# Sequence variants of a minibinder against an Alphaproteobacteria thioesterase

The target was a thioesterase from Alphaproteobacteria.

Target sequence: MTRHPPGKRADYRWFHTITTRWMDNDVFAHVNNVNYFSYFDTAVTLYEMTEQVVGLLEGPVHCVVAEVACRYHASLAFPDVVHVGIRVASIGRSSVRYEIGVFRNDEDVASAEGHFVHVFVERGAQKPVRIPDDARAKLERIAATGDLLKDQ

Starting binder sequence: GSARIEATVEDDDEGKPIPEIRMVFTDDPDDPDDPPVTLASGIAAAFELLAEFKAGRPRHAVLVVN

This is the structural model for those sequences.
Amino acid sequence: MTRHPPGKRADYRWFHTITTRWMDNDVFAHVNNVNYFSYFDTAVTLYEMTEQVVGLLEGPVHCVVAEVACRYHASLAFPDVVHVGIRVASIGRSSVRYEIGVFRNDEDVASAEGHFVHVFVERGAQKPVRIPDDARAKLERIAATGDLLKDQ
Amino acid sequence: GSARIEATVEDDDEGKPIPEIRMVFTDDPDDPDDPPVTLASGIAAAFELLAEFKAGRPRHAVLVVN
């Protein structure tokens, strides 16, 4: 079964707030579904920067996107306020899978949900590297439901 | 590298159609002549796929970007 009911704000561990812009709407007067991925990317990147999981512009390691997905339960529209919740679902040797929830205004039920996979790579050569221990410890702090994450 | 972009519609338990977009990015890190496709490029391509998806209303569509 691939059907999933929308999640709740309490299911997520770290939040960032984004305001919608009129220019982001499509011809149907709703935020274009493409812009949800920019919301995902913004929230994950800001988490990683704020908690110093990786250096954004410098350092020996950075992240590249391996996979994203979004399921759309309800539309967003300007001037909605968008709350993006993230949690870590799993951590592999070089990869981390975030689960993402998008919450409209004061609503407790997600308007959209999905996932976002980062791979830690050597800056320059772009080859996958083992997630540094300090980064792994930080990612574990926002793990889903408190379950132990398995190493690959 | 490449990006595989897939758009689907699957009904939930109540029969409501739920759209989904998924993008998978693949590269060969040992091949310097095969630069990766970025998330920004995938987003741009997904915009075009989404426009065709809404206009044609198919339940499944796939685009591969190289």
């Amino acid at each position: 079964m691939t059907r999933h009911p929308p999640g709740k704000r309490a299911d997520y561990r770290w939040f960032h707030t984004i305001t919608t812009r009129w220019m982001d709407n499509d011809v149907f007067a709703h935020v274009n579904n493409v812009n949800y991925f920019s919301y995902f990317d913004t929230a994950v990147t800001l988490y990683e920067m704020t908690e110093q999981v990786v250096g954004l512009l410098e350092g020996p390691v950075h992240c590249v996107v391996a996979e994203v997905a979004c399921r759309y339960h309800a539309s967003l529209a300007f001037p909605d306020v968008v709350h993006v919740g993230i949690r870590v679902a799993s951590i592999g040797r070089s990869s981390v899978r975030y689960e993402i929830g998008v919450f409209r205004n004061d609503e407790d039920v997600a308007s959209a949900e999905g996932h976002f996979v980062h791979v830690f790579v050597e800056r320059g050569a772009q080859k996958p590297v083992r997630i540094p221990d300090d980064a792994r410890a930080k990612l574990e702090r926002i793990a889903a439901t408190g379950d132990l994450l398995k190493d690959q | 590298g490449s990006a595989r972009i897939e758009a689907t519609v699957e009904d939930d338990d109540e029969g409501k159609p739920i759209p989904e977009i998924r993008m998978v990015f693949t590269d060969d890190p040992d091949d310097p002549d095969d630069p990766p496709v970025t998330l920004a490029s995938g987003i741009a391509a997904a915009f075009e796929l989404l426009a065709e998806f809404k206009a044609g209303r198919p339940r499944h569509a796939v685009l591969v970007v190289n």

All structures and outcomes were computed rather than measured, with each change judged by how a prediction model scored the interface.

Round 1. Changing I to S at position 43 of the binder had a strongly negative predicted effect, and the starting design remained the current lead. In the binder's helix, I43 had rested against target V34 and F37, whereas the variant could not be placed reliably on the target. A small, polar serine probably left this hydrophobic patch uncovered.

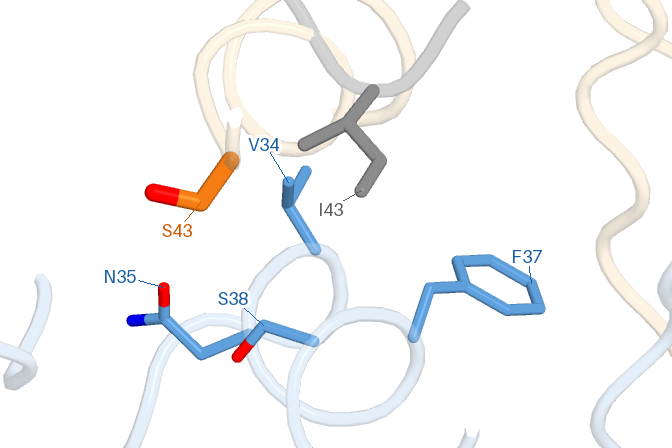
I to S at position 43, with the old side chain in gray, the new one in orange and target V34, N35, F37 and S38 in blue. Here and below, any dashes link polar atoms that lie close in one sampled model; the text follows the consensus of the predictions, so the two can differ.

Round 2. With D to Y at position 27, computed binding went up, and the variant became the current lead. Binder loop residue D27 had lacked a steady partner, but tyrosine lay against target Q126 and hydrogen-bonded to its backbone. Binder P36 also gained contact with Q126. The longer aromatic side chain apparently bridged a gap that aspartate could not.

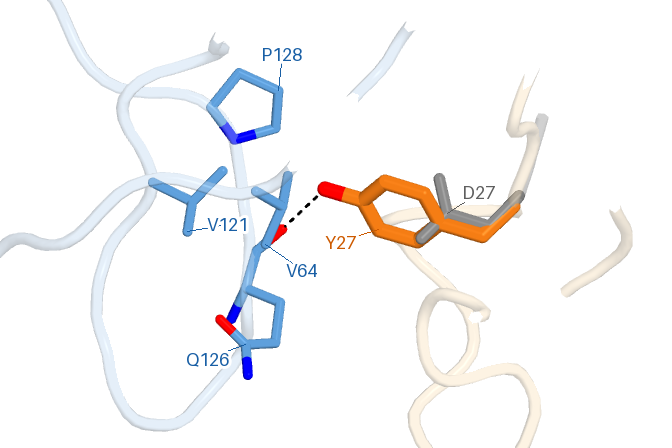
D to Y at position 27, with target V64, V121, Q126 and P128.

Round 3. Y to Q at position 27 with K to M at position 54 was inferior by the score and was dropped. Binder positions 27 and 36 lost contact with target Q126, and binder P29 with target P128. M54 gave up the lysine's salt bridge to target D26 and its contact with target F28. Either change could have been responsible.

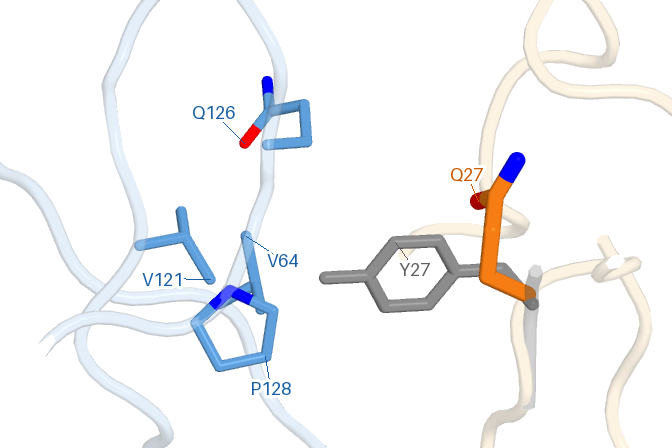
Y to Q at position 27, with target V64, V121, Q126 and P128.

Round 4. E to F at position 20 with L to M at position 39 left computed binding about level, so the current lead stood. Binder F20 touched target A69 and C70 as well as R71, without net benefit. M39 kept the leucine's partners, target D41, V65, V68 and F116, suggesting that this site accepted another flexible hydrophobic side chain.

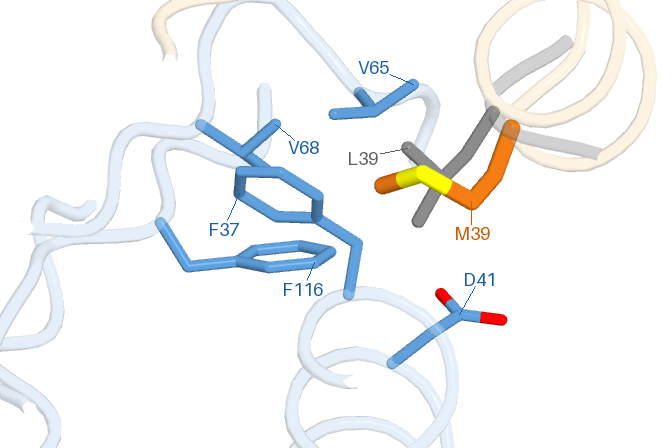
L to M at position 39, with target D41, V65, V68 and F116.

Round 5. After I to Y at position 18 and I to F at position 21, computed binding fell sharply, and neither change was kept. Binder F21 still met target F37 and C70, but exchanged target N33 and Y72 for V34. Although binder Y18 reached Y72, the hydrogen bonds from binder K16 and P19 to target H73 and Y72 disappeared. The added bulk may have pried this end of the binder's second strand away from the target.

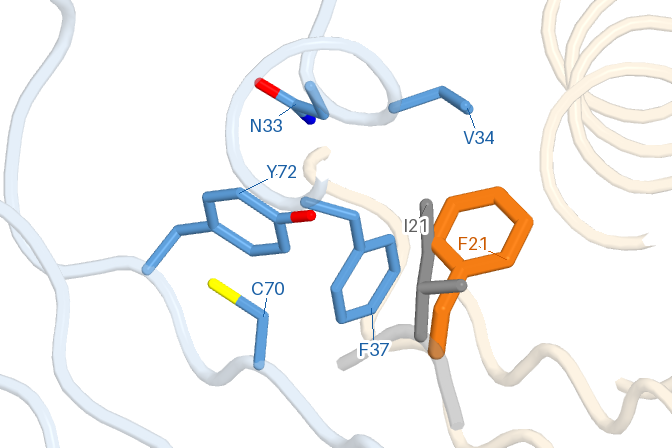
I to F at position 21, with target N33, V34, F37, C70 and Y72.

Round 6. S to E at position 41 was neutral by the score and was not retained. Neither residue at this helix position made a steady target contact, although binder F47 gained one with target N35.

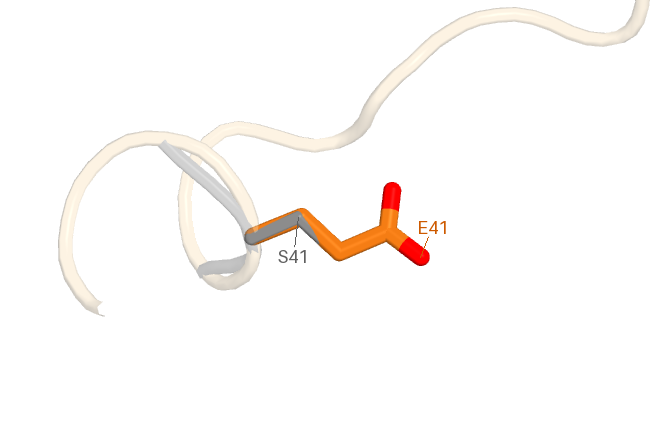
S to E at position 41, with no target residue close enough to draw.

Round 7. The predicted effect of G to Q at position 56 was positive, and this variant became the current lead. Neither residue engaged the target, and binder K54 lost contact with target F28, so the contacts did not explain the gain. Replacing a flexible glycine may have stabilized the helix.

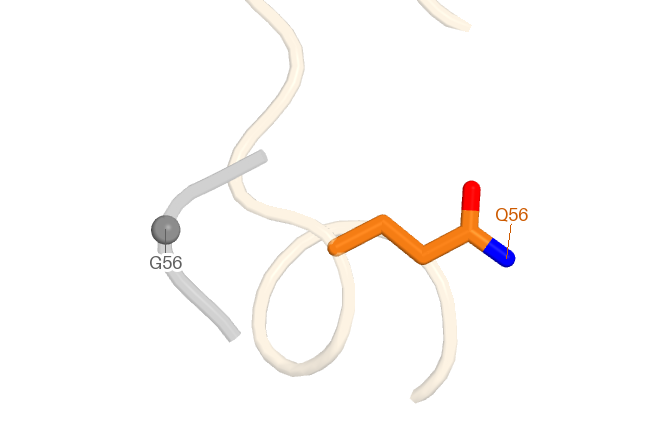
G to Q at position 56, with no target residue close enough to draw.

Round 8. Computed binding hardly moved with E to I at position 20, and the current lead was unchanged. Both side chains lay against target R71, while binder K54 regained target F28. A negative charge beside that arginine therefore seemed unnecessary.

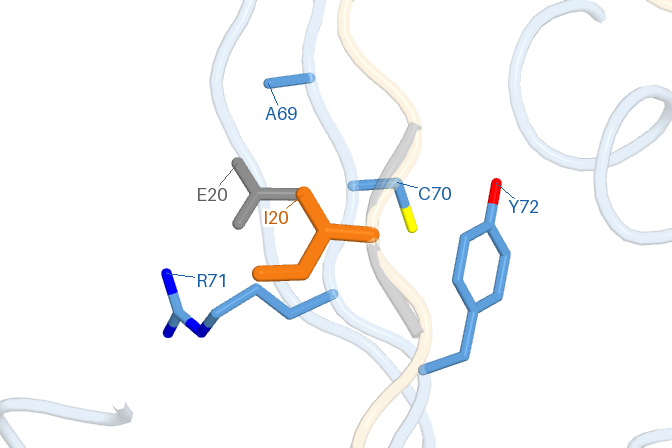
E to I at position 20, with target A69, C70, R71 and Y72.

Round 9. M to H at position 23 with P to L at position 36 was far inferior by the score and was discarded. No reliable binding arrangement emerged. Binder M23 had contacted target F37 and V68 and paired with the V68 backbone, while P36 had touched target Q126. Polar histidine plausibly suited the hydrophobic site poorly, but losing the loop proline may also have mattered.

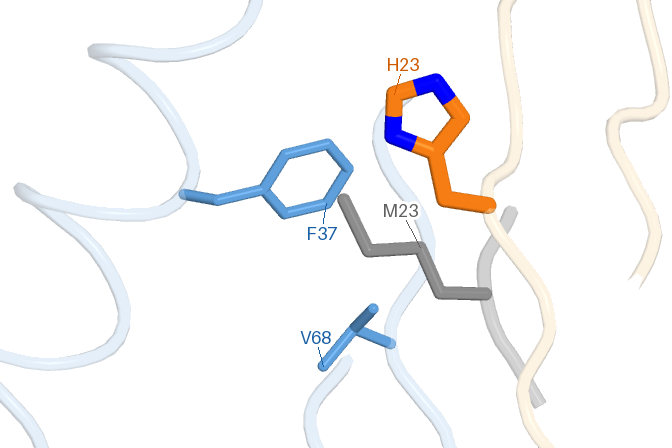
M to H at position 23, with target F37 and V68.

Round 10. P to L at position 19 had no appreciable predicted effect, leaving the current lead in place. Leucine preserved the packing and backbone hydrogen bond with target Y72 and reached target N33. Binder I21 lost its own contact with N33, so the two shifts may have cancelled.

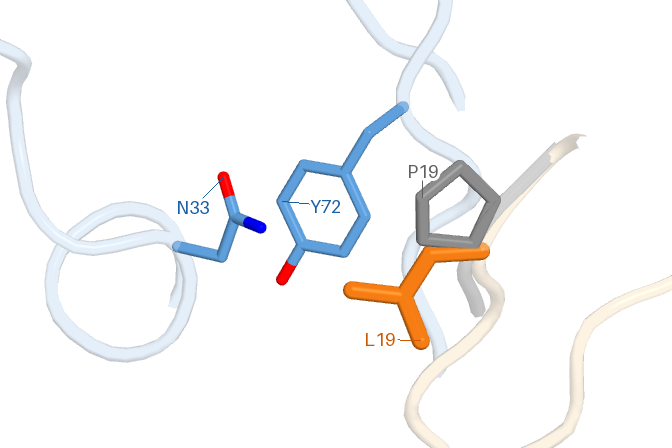
P to L at position 19, with target N33 and Y72.

Round 11. Computed binding went down with E to D at position 20, which was set aside. D20 still touched target R71 and binder I18 gained target Y72, but binder K16 and P19 lost their hydrogen bonds to target H73 and Y72. Since phenylalanine and isoleucine had been tolerated here, aspartate's weak preference for strands was a likelier cause than charge.

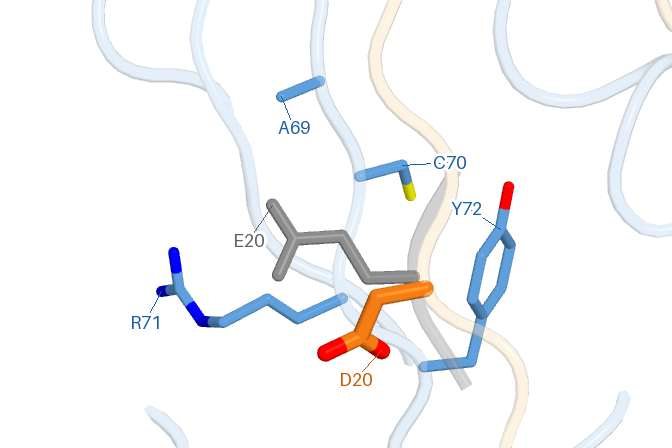
E to D at position 20, with target A69, C70, R71 and Y72.

Round 12. S to E at position 41, now tested in the binder carrying Q56, scored about level with the current lead and was not adopted. The position again had no steady partner on the target.

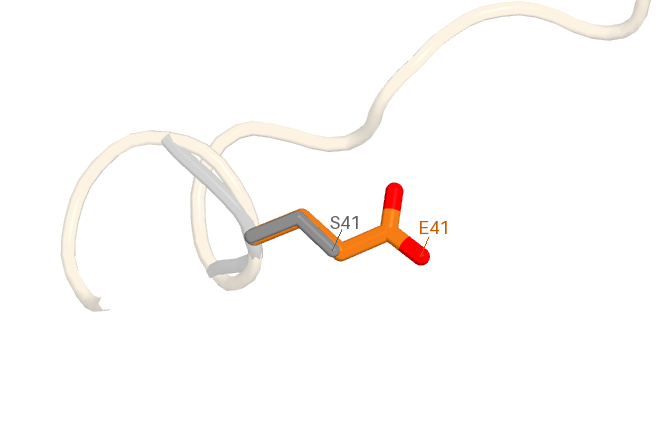
S to E at position 41, with no target residue close enough to draw.

Round 13. The reversion Y to D at position 27 had a negative predicted effect, so tyrosine stayed. The hydrogen bond and packing with target Q126 vanished. Binder P29 also parted from target K127 and P128, and binder D30 lost its salt bridge to K127, suggesting that Y27 helped hold the surrounding loop against the target.

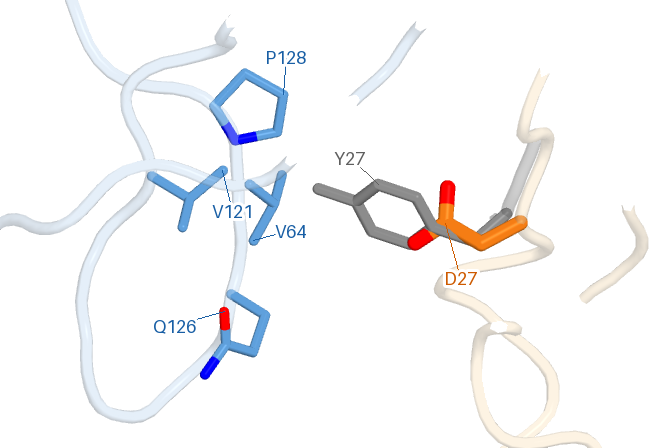
Y to D at position 27, with target V64, V121, Q126 and P128.

Round 14. With E to P at position 20 and L to H at position 39, computed binding dropped steeply, and both changes were rejected. The model found no dependable placement for the binder. Proline could have distorted the strand beside target R71, and histidine could have disrupted packing against target V65, V68 and F116. Their contributions could not be separated.

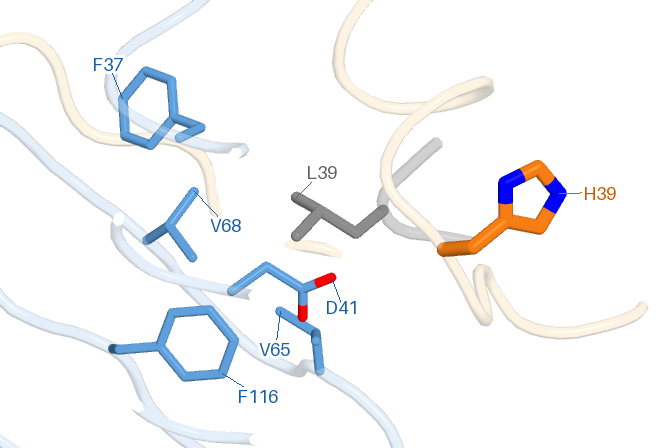
L to H at position 39, with target D41, V65, V68 and F116.

Round 15. P to L at position 19 with L to F at position 49 was superior by the score and became the current lead. Binder L19 again contacted target N33 and Y72, while position 49 had no steady contact before or after. Along the binder helix, F47 gained target N35, L50 gained target N33, and K54 traded its salt bridge with target D26 for a hydrogen bond to N33. Because L19 alone had been neutral, the gain probably required F49, by itself or with L19, perhaps through a shift in how the helix sat.

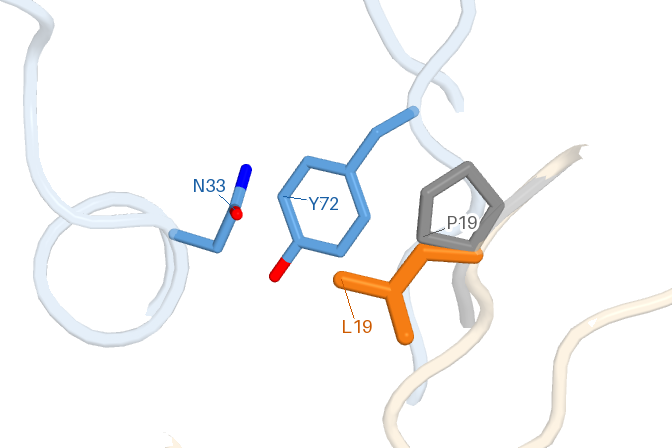
P to L at position 19, with target N33 and Y72.

Round 16. E to T at position 10 with P to A at position 29 made little difference to computed binding, and neither was carried forward. Binder position 10 only grazed target R3 in either form. A29 kept target K127 but lost P128, a contact that appeared dispensable.

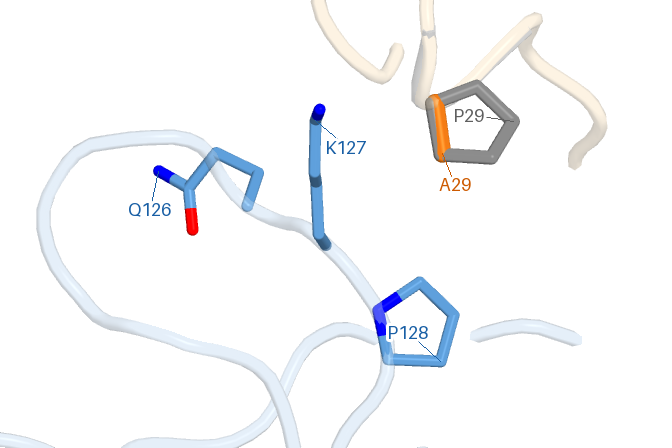
P to A at position 29, with target Q126, K127 and P128.

Round 17. For L to K at position 39, the predicted effect was negative, and leucine was retained. Lysine formed a salt bridge with target D41 and still touched V65, but lost target V68 and F116. Binder I43 and P36 also lost target F37 and Q126, respectively. The new charge pair apparently did not repay the lost hydrophobic packing.

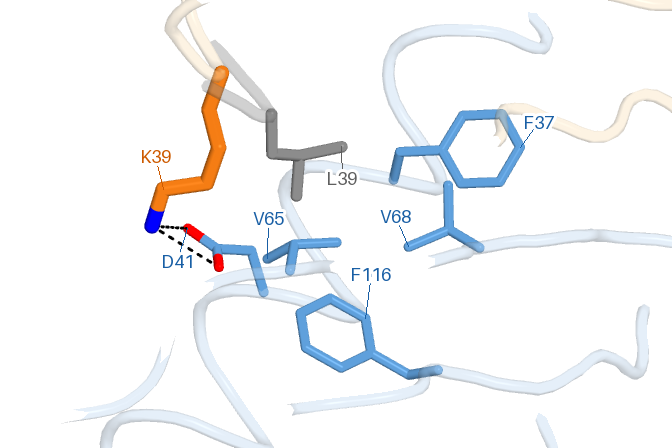
L to K at position 39, with target F37, D41, V65, V68 and F116.

Round 18. P to E at position 36 with F to W at position 47 lowered computed binding, and the current lead stood. Binder E36 lacked the proline's contact with target Q126, and Y27 lost its hydrogen bond there. W47 kept target N32 and V34 but exchanged N35 for D26. Loosening of the loop may have outweighed contacts gained elsewhere, although neither change was tested alone.

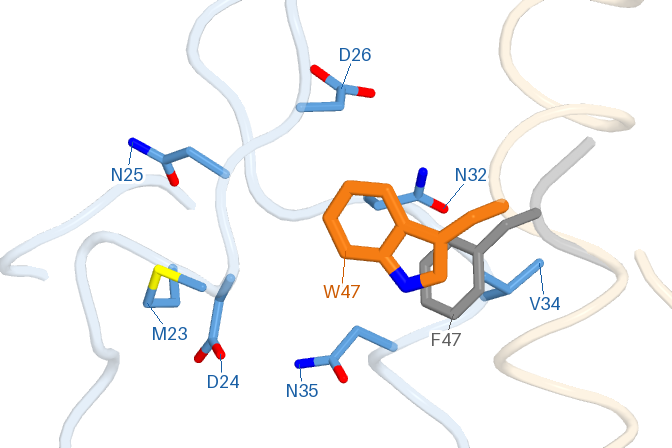
F to W at position 47, with target D26, N32, V34 and N35.

The best design overall came from round 15 and was far superior to the start by the score. It carried P to L at position 19, D to Y at position 27, L to F at position 49 and G to Q at position 56, and its interface was predicted with confidence.

Final binder sequence: GSARIEATVEDDDEGKPILEIRMVFTYDPDDPDDPPVTLASGIAAAFEFLAEFKAQRPRHAVLVVN

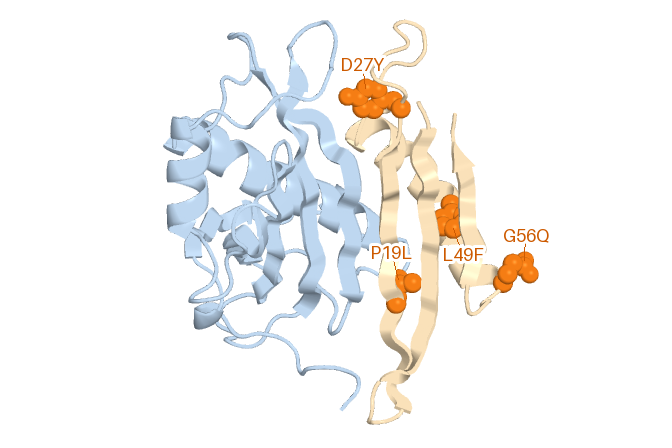
The final complex, with the target in pale blue, the binder in pale orange and side chains that differ from the start as orange spheres.

The predictions favored a binder strand whose L19, I21, M23 and F25 paired backbone to backbone with target Y72, C70, V68 and A66, accompanied by a salt bridge from binder R22 to target E67. Hydrophobic side chains covered the adjoining surface: binder I21, M23 and I43 met target F37, while I43, A46, F47 and L50 gathered around target V34. Binder position 39 suited leucine or methionine against target V65, V68 and F116, and position 27 favored a tyrosine reaching target Q126. Away from the interface, binder Q56 and probably F49 helped, whereas position 41 accepted serine or glutamate equally.

The predictions disfavored serine at binder position 43, lysine at 39, and aspartate at 20 or 27. Evidence from paired changes, and therefore less certain, also argued against aromatic residues at 18 and 21, histidine at 23 or 39, proline at 20, tryptophan at 47 and replacement of P36.